# An antibody Fv against the exodeoxyribonuclease 7 small subunit

The target, the small subunit of exodeoxyribonuclease 7 from Gammaproteobacteria: MAKKTLHFEDSLHELEQLVERMEQGQLSLEESLKLFERGVQLSRFCQKALKEAEQKVQVLLEDRGEITLQPFTNDES

The starting Fv: VH: QVQLVQSGAEVKKPGSSVKVSCKASGYFSHLGIIHWVRQAPGQGLEWMGEISLSKDATDYNQRFKGRVTITADESTSTAYMELSSLRSEDTAVYYCARLLPGDGGNTEIWGQGTLVTVSS VL: DIVMTQTPLSLSVTPGQPASISCRSSQSLVDSDGDNDLHWYLQKPGQSPQLLIYEASNRASGVPDRFSGSGSGTDFTLKISRVEAEDVGVYYCMQDLDDTDTFGQGTKLEIK

A model of the two together, with the target as the first chain:
Amino acid sequence: MAKKTLHFEDSLHELEQLVERMEQGQLSLEESLKLFERGVQLSRFCQKALKEAEQKVQVLLEDRGEITLQPFTNDES
Amino acid sequence: QVQLVQSGAEVKKPGSSVKVSCKASGYFSHLGIIHWVRQAPGQGLEWMGEISLSKDATDYNQRFKGRVTITADESTSTAYMELSSLRSEDTAVYYCARLLPGDGGNTEIWGQGTLVTVSS
Amino acid sequence: DIVMTQTPLSLSVTPGQPASISCRSSQSLVDSDGDNDLHWYLQKPGQSPQLLIYEASNRASGVPDRFSGSGSGTDFTLKISRVEAEDVGVYYCMQDLDDTDTFGQGTKLEIK
């Protein structure tokens, strides 16, 4: 319940729904700002999940004795 | 702000079934991962199971031996828990709860609870 | 199932005094990431449960800093530095390490 790892698919799905809701309009300024803030949070979670997946791919390829690999995305800032 | 609103109290006979609803409400309602927890009168909390629509997956507490069915309807942002073959010991308050992932930490949102009374 | 054992089961505290609740698990709650999958909940009279502490020591949003959690592996403690009247209710520890979440029996906190 409380610790469950955030899943990329659920966070991406929430982000998609959030964007659709914002595109429909009829939101107050306050509601739009709250959705935008949540969208930033979700975007950061998704970016982190992709980075972890890229690092796992690098480890798997190195474990198989491949010559040299470069990360696709190398900036964590 | 997000809230979970549950269906009203029910009185059932032994051997019947009950289906409790849990609706995510607000100006933006995303269901997320929904957990079901029950509490018999004067007793502690018992986890029943969970549903994730994004993973298309459910998990159940095996103590219920297939009597629990958890479903969800994304279009209405509503989750459901159905308990079949009711017994008097199934008299409890049934709660839904949602994990709300956030930057730097978790929070949880709980429904108000639904009393189900099974009387012979 | 992982068995969660709380002590004491009942606690009566003078306002302003500290309180401490212990929770022990039948097996280690350290997950593959090195986090303790142990959480604390408060159920106030007539209310739904609320999350207080997650992953042994992190306060949930809006929880006062007089609440703190500690411990690792199988032995965990919830502390309230100064009990207030609004802290009455039943405290539960809970684990979600495996596929079946389990709660402790609960500790009822009362003001005397």

Residues are numbered sequentially along each chain. HC and LC mark the antibody's heavy and light chains, and unmarked residues belong to the target. All structures and binding effects described here were predicted by computation, not measured.

The site combined a helical surface with the target's N-terminal tail. CDR-H1 lay across the helices, CDR-H2 approached Glu9 and Asp10, and CDR-H3 reached the stretch from Arg38 to Phe45. The tail, Met1 to Lys3, sat between HC and LC. Each candidate was built on the best design so far, the incumbent, and compared with it.

## CDR-H3, CDR-H1 and CDR-L1

Candidate 1, HC p.Glu108Leu, left predicted affinity essentially unchanged. The CDR-H3 glutamate had grazed Met1 and Ala2, whereas leucine packed against Met1. This hydrophobic contact brought no evident benefit and was not kept.

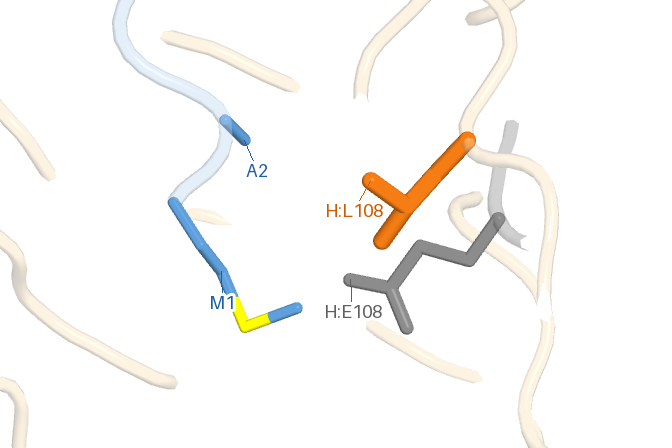
HC p.Glu108Leu beside Met1 and Ala2, with the old side chain gray, the new one orange and target residues blue. These views use one predicted model apiece and draw its polar contacts as dashes; some don't hold up in repeat predictions, and the text doesn't count them.

Candidate 2, HC p.His30Tyr/p.Gly32Arg/p.Pro101Tyr/p.Asn106Leu, ranked far worse. HC His30 had hydrogen-bonded to Asp10 and Gln17, and HC Pro101 had rested against Phe45, while the other two positions hardly reached the target. The variant could not be placed reliably, so contacts could not explain the loss.

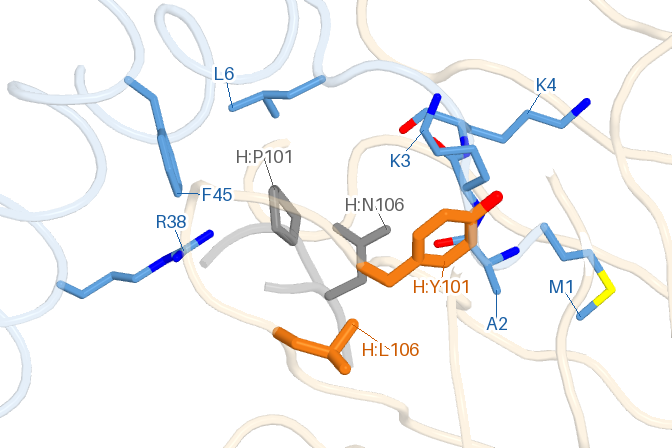
HC p.Pro101Tyr/p.Asn106Leu overlaid on the earlier pose, near the N-terminal tail, Arg38 and Phe45.

With candidate 3, HC p.Tyr27Gln/LC p.Asp31Tyr, predicted affinity fell sharply. HC Tyr27 had covered Glu31, Lys34 and Leu35, and LC Asp31 had formed a salt bridge with Lys3. No dependable pose emerged; losing either the aromatic packing or the charge pair may have mattered.

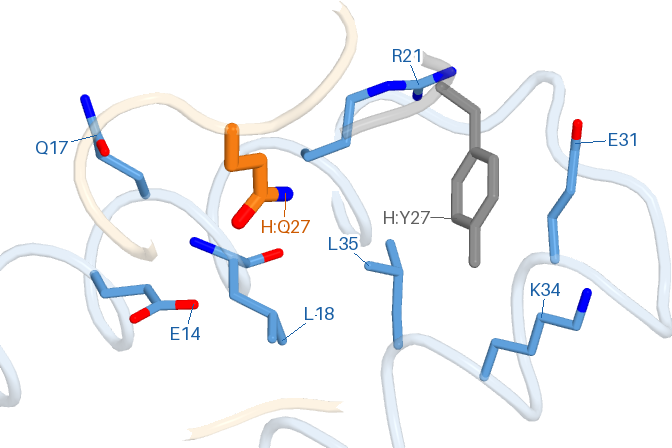
HC p.Tyr27Gln overlaid on the earlier pose, near Arg21, Glu31, Lys34 and Leu35.

Candidate 4, HC p.His30Tyr alone, strengthened the modelled interaction and became the incumbent. Tyrosine gave up histidine's hydrogen bond to Gln17 but bonded to His13 and to both the side chain and backbone of Asp10, with its ring against His13, Glu14 and Gln17. The longer aromatic side chain probably fitted this helix better, outweighing the loss of the HC Glu74 bond to Gln17 and the LC Asp31 bridge to Lys3.

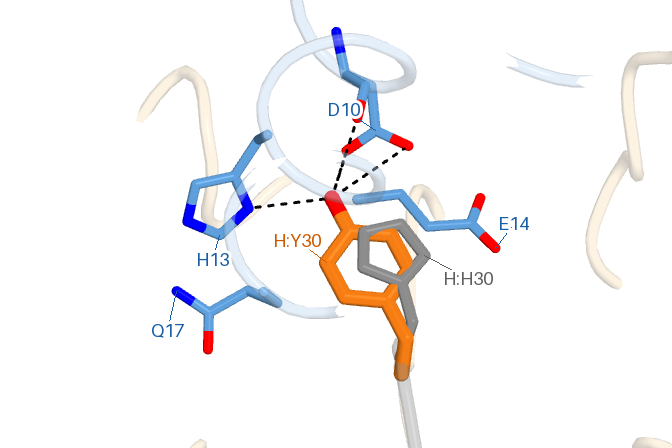
HC p.His30Tyr among Asp10, His13, Glu14 and Gln17.

## The heavy-chain loops along the helices

Candidate 5, HC p.Lys55Arg, ranked about level with the incumbent. The CDR-H2 lysine had made no lasting contact, while arginine hydrogen-bonded to the Leu6 backbone. That bond apparently added little, and lysine stayed.

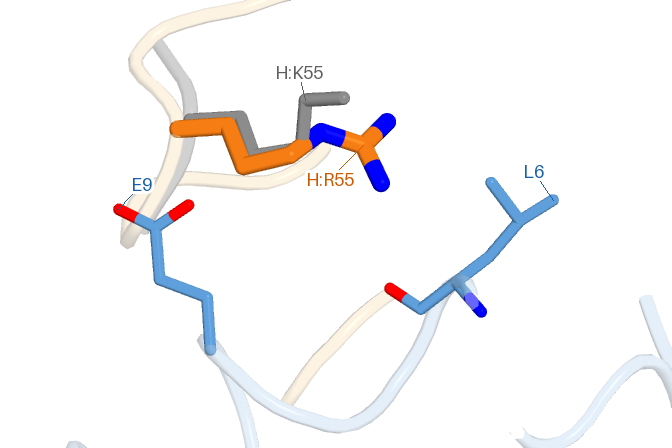
HC p.Lys55Arg near Leu6 and Glu9.

For candidate 6, HC p.Pro101Leu/p.Asp103Glu, predicted affinity rose, and both substitutions were carried forward. Leucine kept proline's backbone hydrogen bond to Arg38 and its contact with Phe45, and also reached His7. Glutamate, one methylene longer than aspartate, preserved the Arg44 salt bridge while lying against Gln41 and Phe45. Fuller packing around Phe45 plausibly helped, although neither substitution was tested alone.

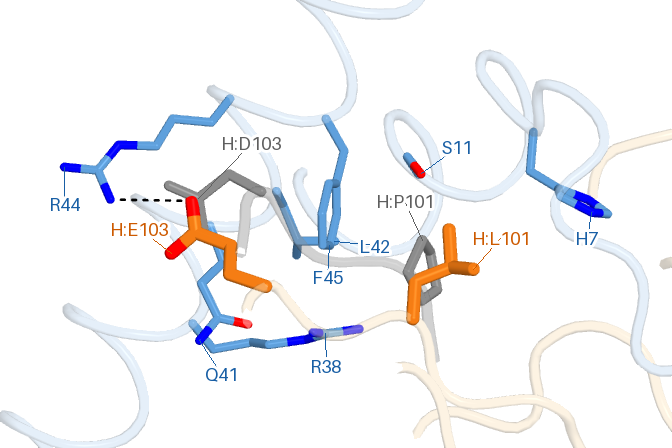
HC p.Pro101Leu/p.Asp103Glu with His7, Arg38, Gln41, Arg44 and Phe45.

Candidate 7, HC p.Phe28Asn/p.Tyr30His/p.Gly102Thr/LC p.His39Phe, made the modelled interaction much weaker. HC Phe28 had nestled among Glu14, Gln17, Leu18, Arg21 and Leu35; asparagine offered only a hydrogen bond to Glu14. HC His30 lacked tyrosine's bonds to Asp10, HC Thr102 merely brushed Arg38, and LC Phe39 lost hold of the tail. Uncovering the target's leucines was probably one of several costs.

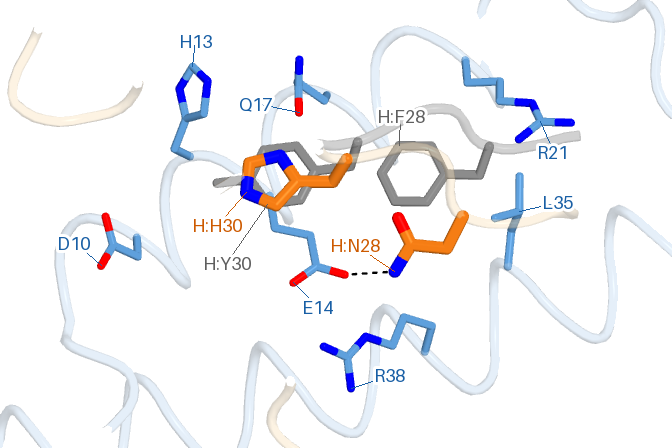
HC p.Phe28Asn/p.Tyr30His near Asp10, Glu14, Gln17, Arg21 and Leu35.

Candidate 8, HC p.Arg98Ile/p.Leu101Glu, ranked far below the incumbent. It removed the arginine that paired with Glu14, albeit close to the like-charged Arg38, and put a carboxylate where leucine had met His7 and Phe45. Either could have hurt, but there was no trustworthy pose to inspect.

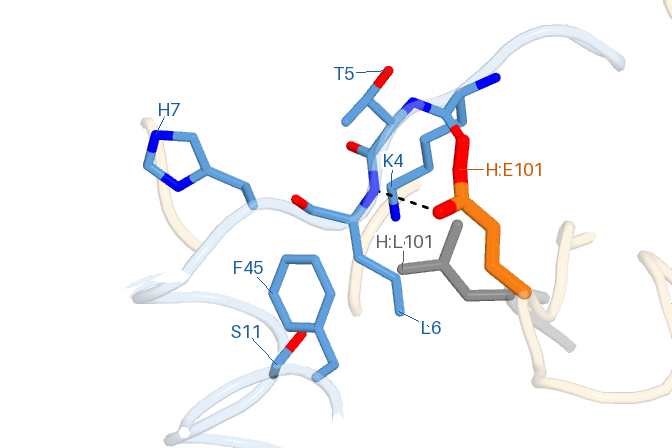
HC p.Leu101Glu near His7, Ser11 and Phe45.

In candidate 9, HC p.Tyr30Ser/p.Leu100Val/p.Leu101Pro/p.Gly102Leu, predicted affinity dropped steeply. Serine was presumably too short to span Asp10 to Gln17 as tyrosine had, and three adjacent substitutions may have reshaped CDR-H3 near Arg38 and Phase45. The complex was too uncertain to confirm either idea.

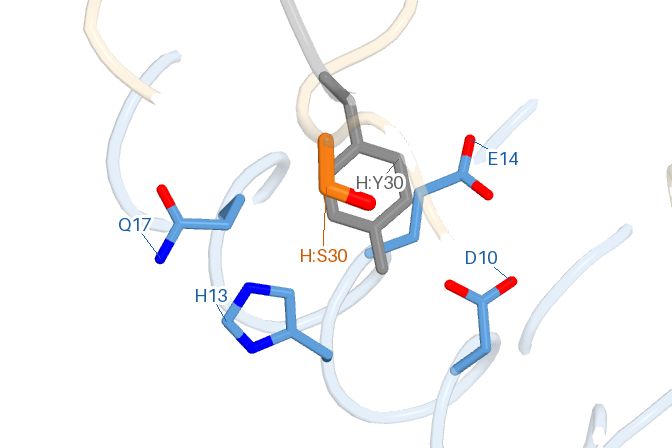
HC p.Tyr30Ser with Asp10, His13, Glu14 and Gln17.

Candidate 10, HC p.Tyr30His/p.Ile33Thr/p.Leu100Val/p.Leu101Pro, also ranked far worse. HC Thr33 gained hydrogen bonds to Asp10, but HC position 30 lost its own. HC Val100 stayed peripheral, and HC Pro101 retained leucine's partners, including His7, although HC Glu103 stopped packing against Gln41 and Phe45. Reversing two previously accepted substitutions was a likely contributor.

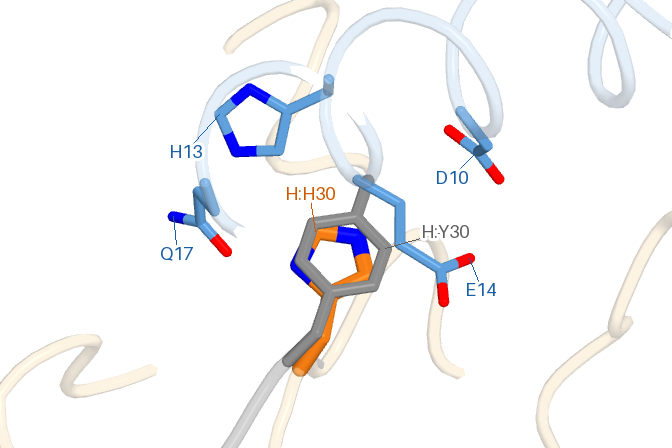
HC p.Tyr30His beside Asp10, His13, Glu14 and Gln17.

## CDR-H2 and the N-terminal region

Candidate 11, HC p.Ser54Ala/p.Lys55Arg/p.Leu100Ile/LC p.Asp37Leu, raised predicted affinity and became the incumbent. HC Ala54 touched Glu9 and His13, where serine had touched Asp10 and His13. HC Arg55 lay along Leu6 and formed a salt bridge with Glu9, while HC Ile100 still only skimmed Arg38. LC Leu37 gave up a bridge to Lys3, but HC Ile33 and HC His35 gained contacts with the tail. A positive charge suited the acidic patch, yet arginine alone had been neutral, so the gain apparently required at least one of the other substitutions.

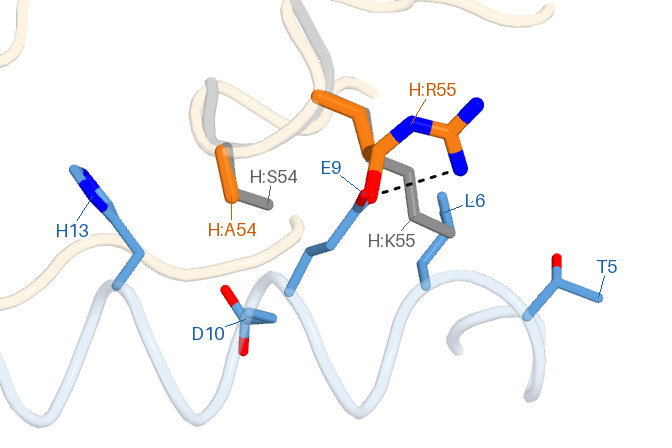
HC p.Ser54Ala/p.Lys55Arg with Leu6, Glu9, Asp10 and His13.

Candidate 12, HC p.Leu53Thr, made no appreciable difference to the ranking and was set aside. Leucine had lacked a steady partner and threonine only grazed His13, suggesting a peripheral position, although light-chain contacts around Met1 rearranged.

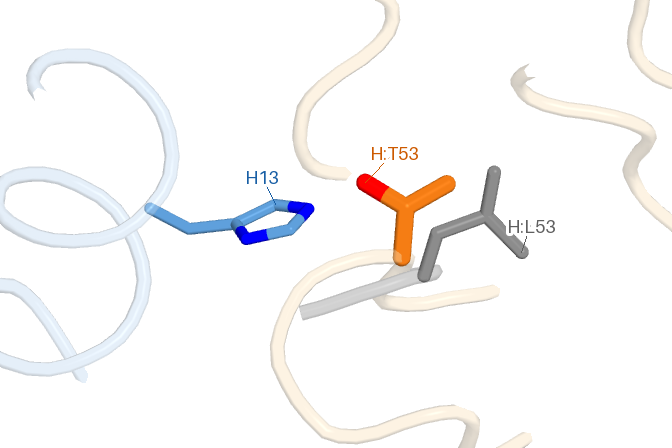
HC p.Leu53Thr near His13.

With candidate 13, HC p.Asn106Arg, the modelled interaction got weaker. Neither side chain held the target, so direct contacts gave no explanation. HC Ile33 lost Ala2 and HC His35 lost Met1, which hinted at an indirect disturbance of the tail.

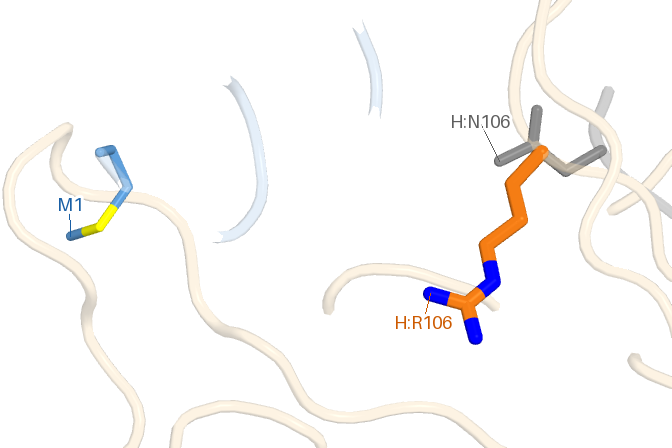
HC p.Asn106Arg shown with Met1.

## The helical surface from Glu9 to Phe45

Candidate 14, HC p.Tyr27Ile/p.Phe28Tyr/p.Arg55Asn/LC p.Asp96Trp, lowered predicted affinity greatly. HC Ile27 lost the Leu27 contact and the backbone bond to Arg21, and HC Asn55 reduced the Glu9 salt bridge to a hydrogen bond. HC Tyr28 kept phenylalanine's packing and added bonds to the target backbone, while LC Trp96 traded a backbone bond to Lys3 for packing against Lys3 and His7. The new contacts evidently did not compensate, though no single substitution could be blamed.

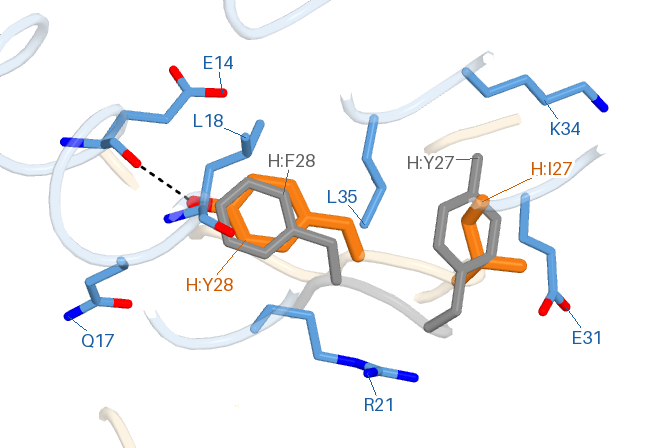
HC p.Tyr27Ile/p.Phe28Tyr among Glu14, Leu18, Arg21, Glu31 and Leu35.

Candidate 15, HC p.Leu101Asp, ranked worse. Aspartate gained a salt bridge to Arg38 but abandoned His7 and Phe45; the pose shifted, and HC Tyr30 lost contacts with Asp10. This single substitution suggested that nonpolar packing was worth more here than a charge pair, consistent with the glutamate in candidate 8.

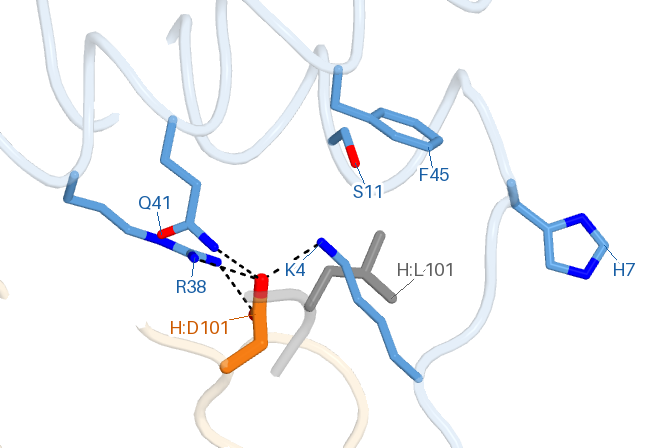
HC p.Leu101Asp with His7, Arg38, Gln41 and Phe45.

For candidate 16, HC p.Ala54Tyr/p.Ile100Leu/p.Gly102Tyr/p.Glu108Leu, the modelled interaction became far weaker. HC Tyr54 reached the same partners as alanine, HC Leu100 packed against Arg38, and HC Tyr102 met Gln41. HC Leu108 replaced a hydrogen bond to the Met1 backbone with packing. The pose moved and CDR-H1 lost contacts, perhaps because the added bulk displaced it.

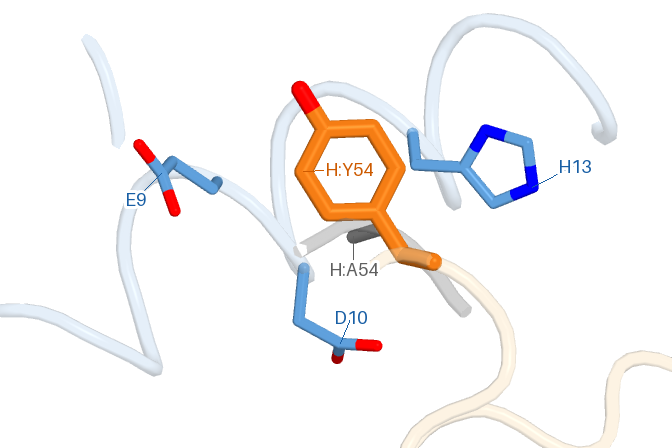
HC p.Ala54Tyr beside Glu9, Asp10 and His13.

Candidate 17, HC p.Tyr27Glu/p.Ala54Thr/p.Gly102Ser/LC p.Asp96Leu, brought a fall in predicted affinity. HC Glu27 paired with Lys34 but released Arg21, Leu27 and Leu35. HC Thr54 lost His13, HC Ser102 remained marginal, and LC Leu96 lost the backbone bond to Lys3. Trading hydrophobic contact for a salt bridge may again have been unfavorable.

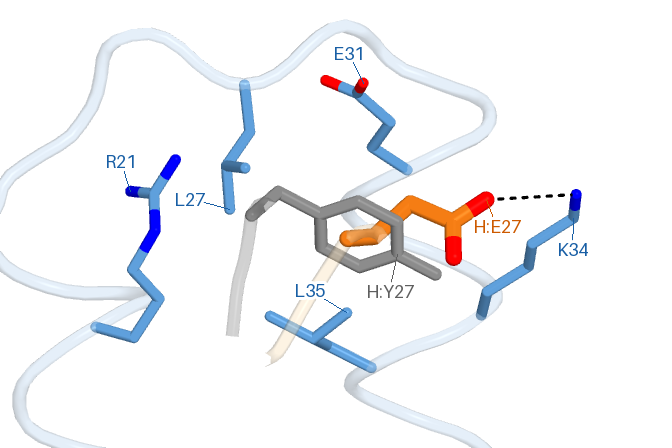
HC p.Tyr27Glu with Arg21, Leu27, Glu31, Lys34 and Leu35.

## The whole interface

Candidate 11 was the best design overall and ranked far better than the start, with moderate confidence in its predicted interface. It carried HC p.His30Tyr/p.Ser54Ala/p.Lys55Arg/p.Leu100Ile/p.Pro101Leu/p.Asp103Glu/LC p.Asp37Leu.

Its sequence: VH: QVQLVQSGAEVKKPGSSVKVSCKASGYFSYLGIIHWVRQAPGQGLEWMGEISLARDATDYNQRFKGRVTITADESTSTAYMELSSLRSEDTAVYYCARLILGEGGNTEIWGQGTLVTVSS VL: DIVMTQTPLSLSVTPGQPASISCRSSQSLVDSDGDNLLHWYLQKPGQSPQLLIYEASNRASGVPDRFSGSGSGTDFTLKISRVEAEDVGVYYCMQDLDDTDTFGQGTKLEIK

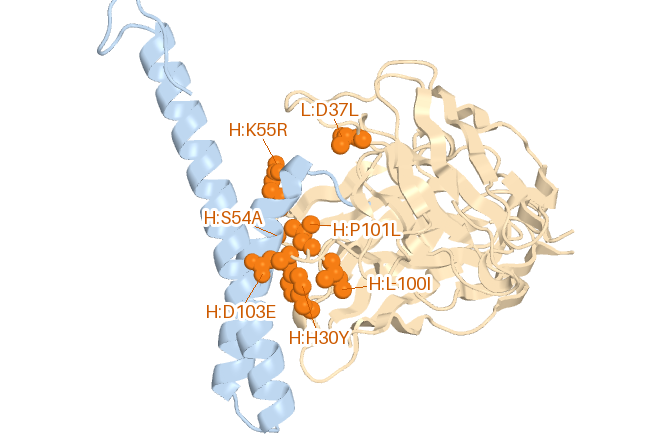
The final complex, with the target pale blue, the binder pale orange and side chains that differ from the start as orange spheres.

The predictions favored an aromatic CDR-H1, with HC Tyr27 and HC Phe28 over the target's leucines and HC Tyr30 combining ring packing with hydrogen bonds to Asp10. Of the accepted substitutions, only that last tyrosine gave a gain in isolation. In CDR-H3, they favored nonpolar HC Leu101 against His7 and Phe45, flanked by HC Arg98 pairing with Glu14 and HC Glu103 with Arg44. Small HC Ala54 and basic HC Arg55 suited the surface around Glu9 as part of a combination. The preferred model also held Met1 between the chains, with LC aspartates meeting Lys3 and Lys4.

The predictions disfavored an acid at HC position 101 and arginine at HC position 106. On the less specific evidence of combined substitutions, they also argued against removing the CDR-H1 rings, replacing HC Gly102 or LC Asp96, or enlarging HC Ala54. Where a new salt bridge displaced hydrophobic packing, they preferred the design that kept the packing.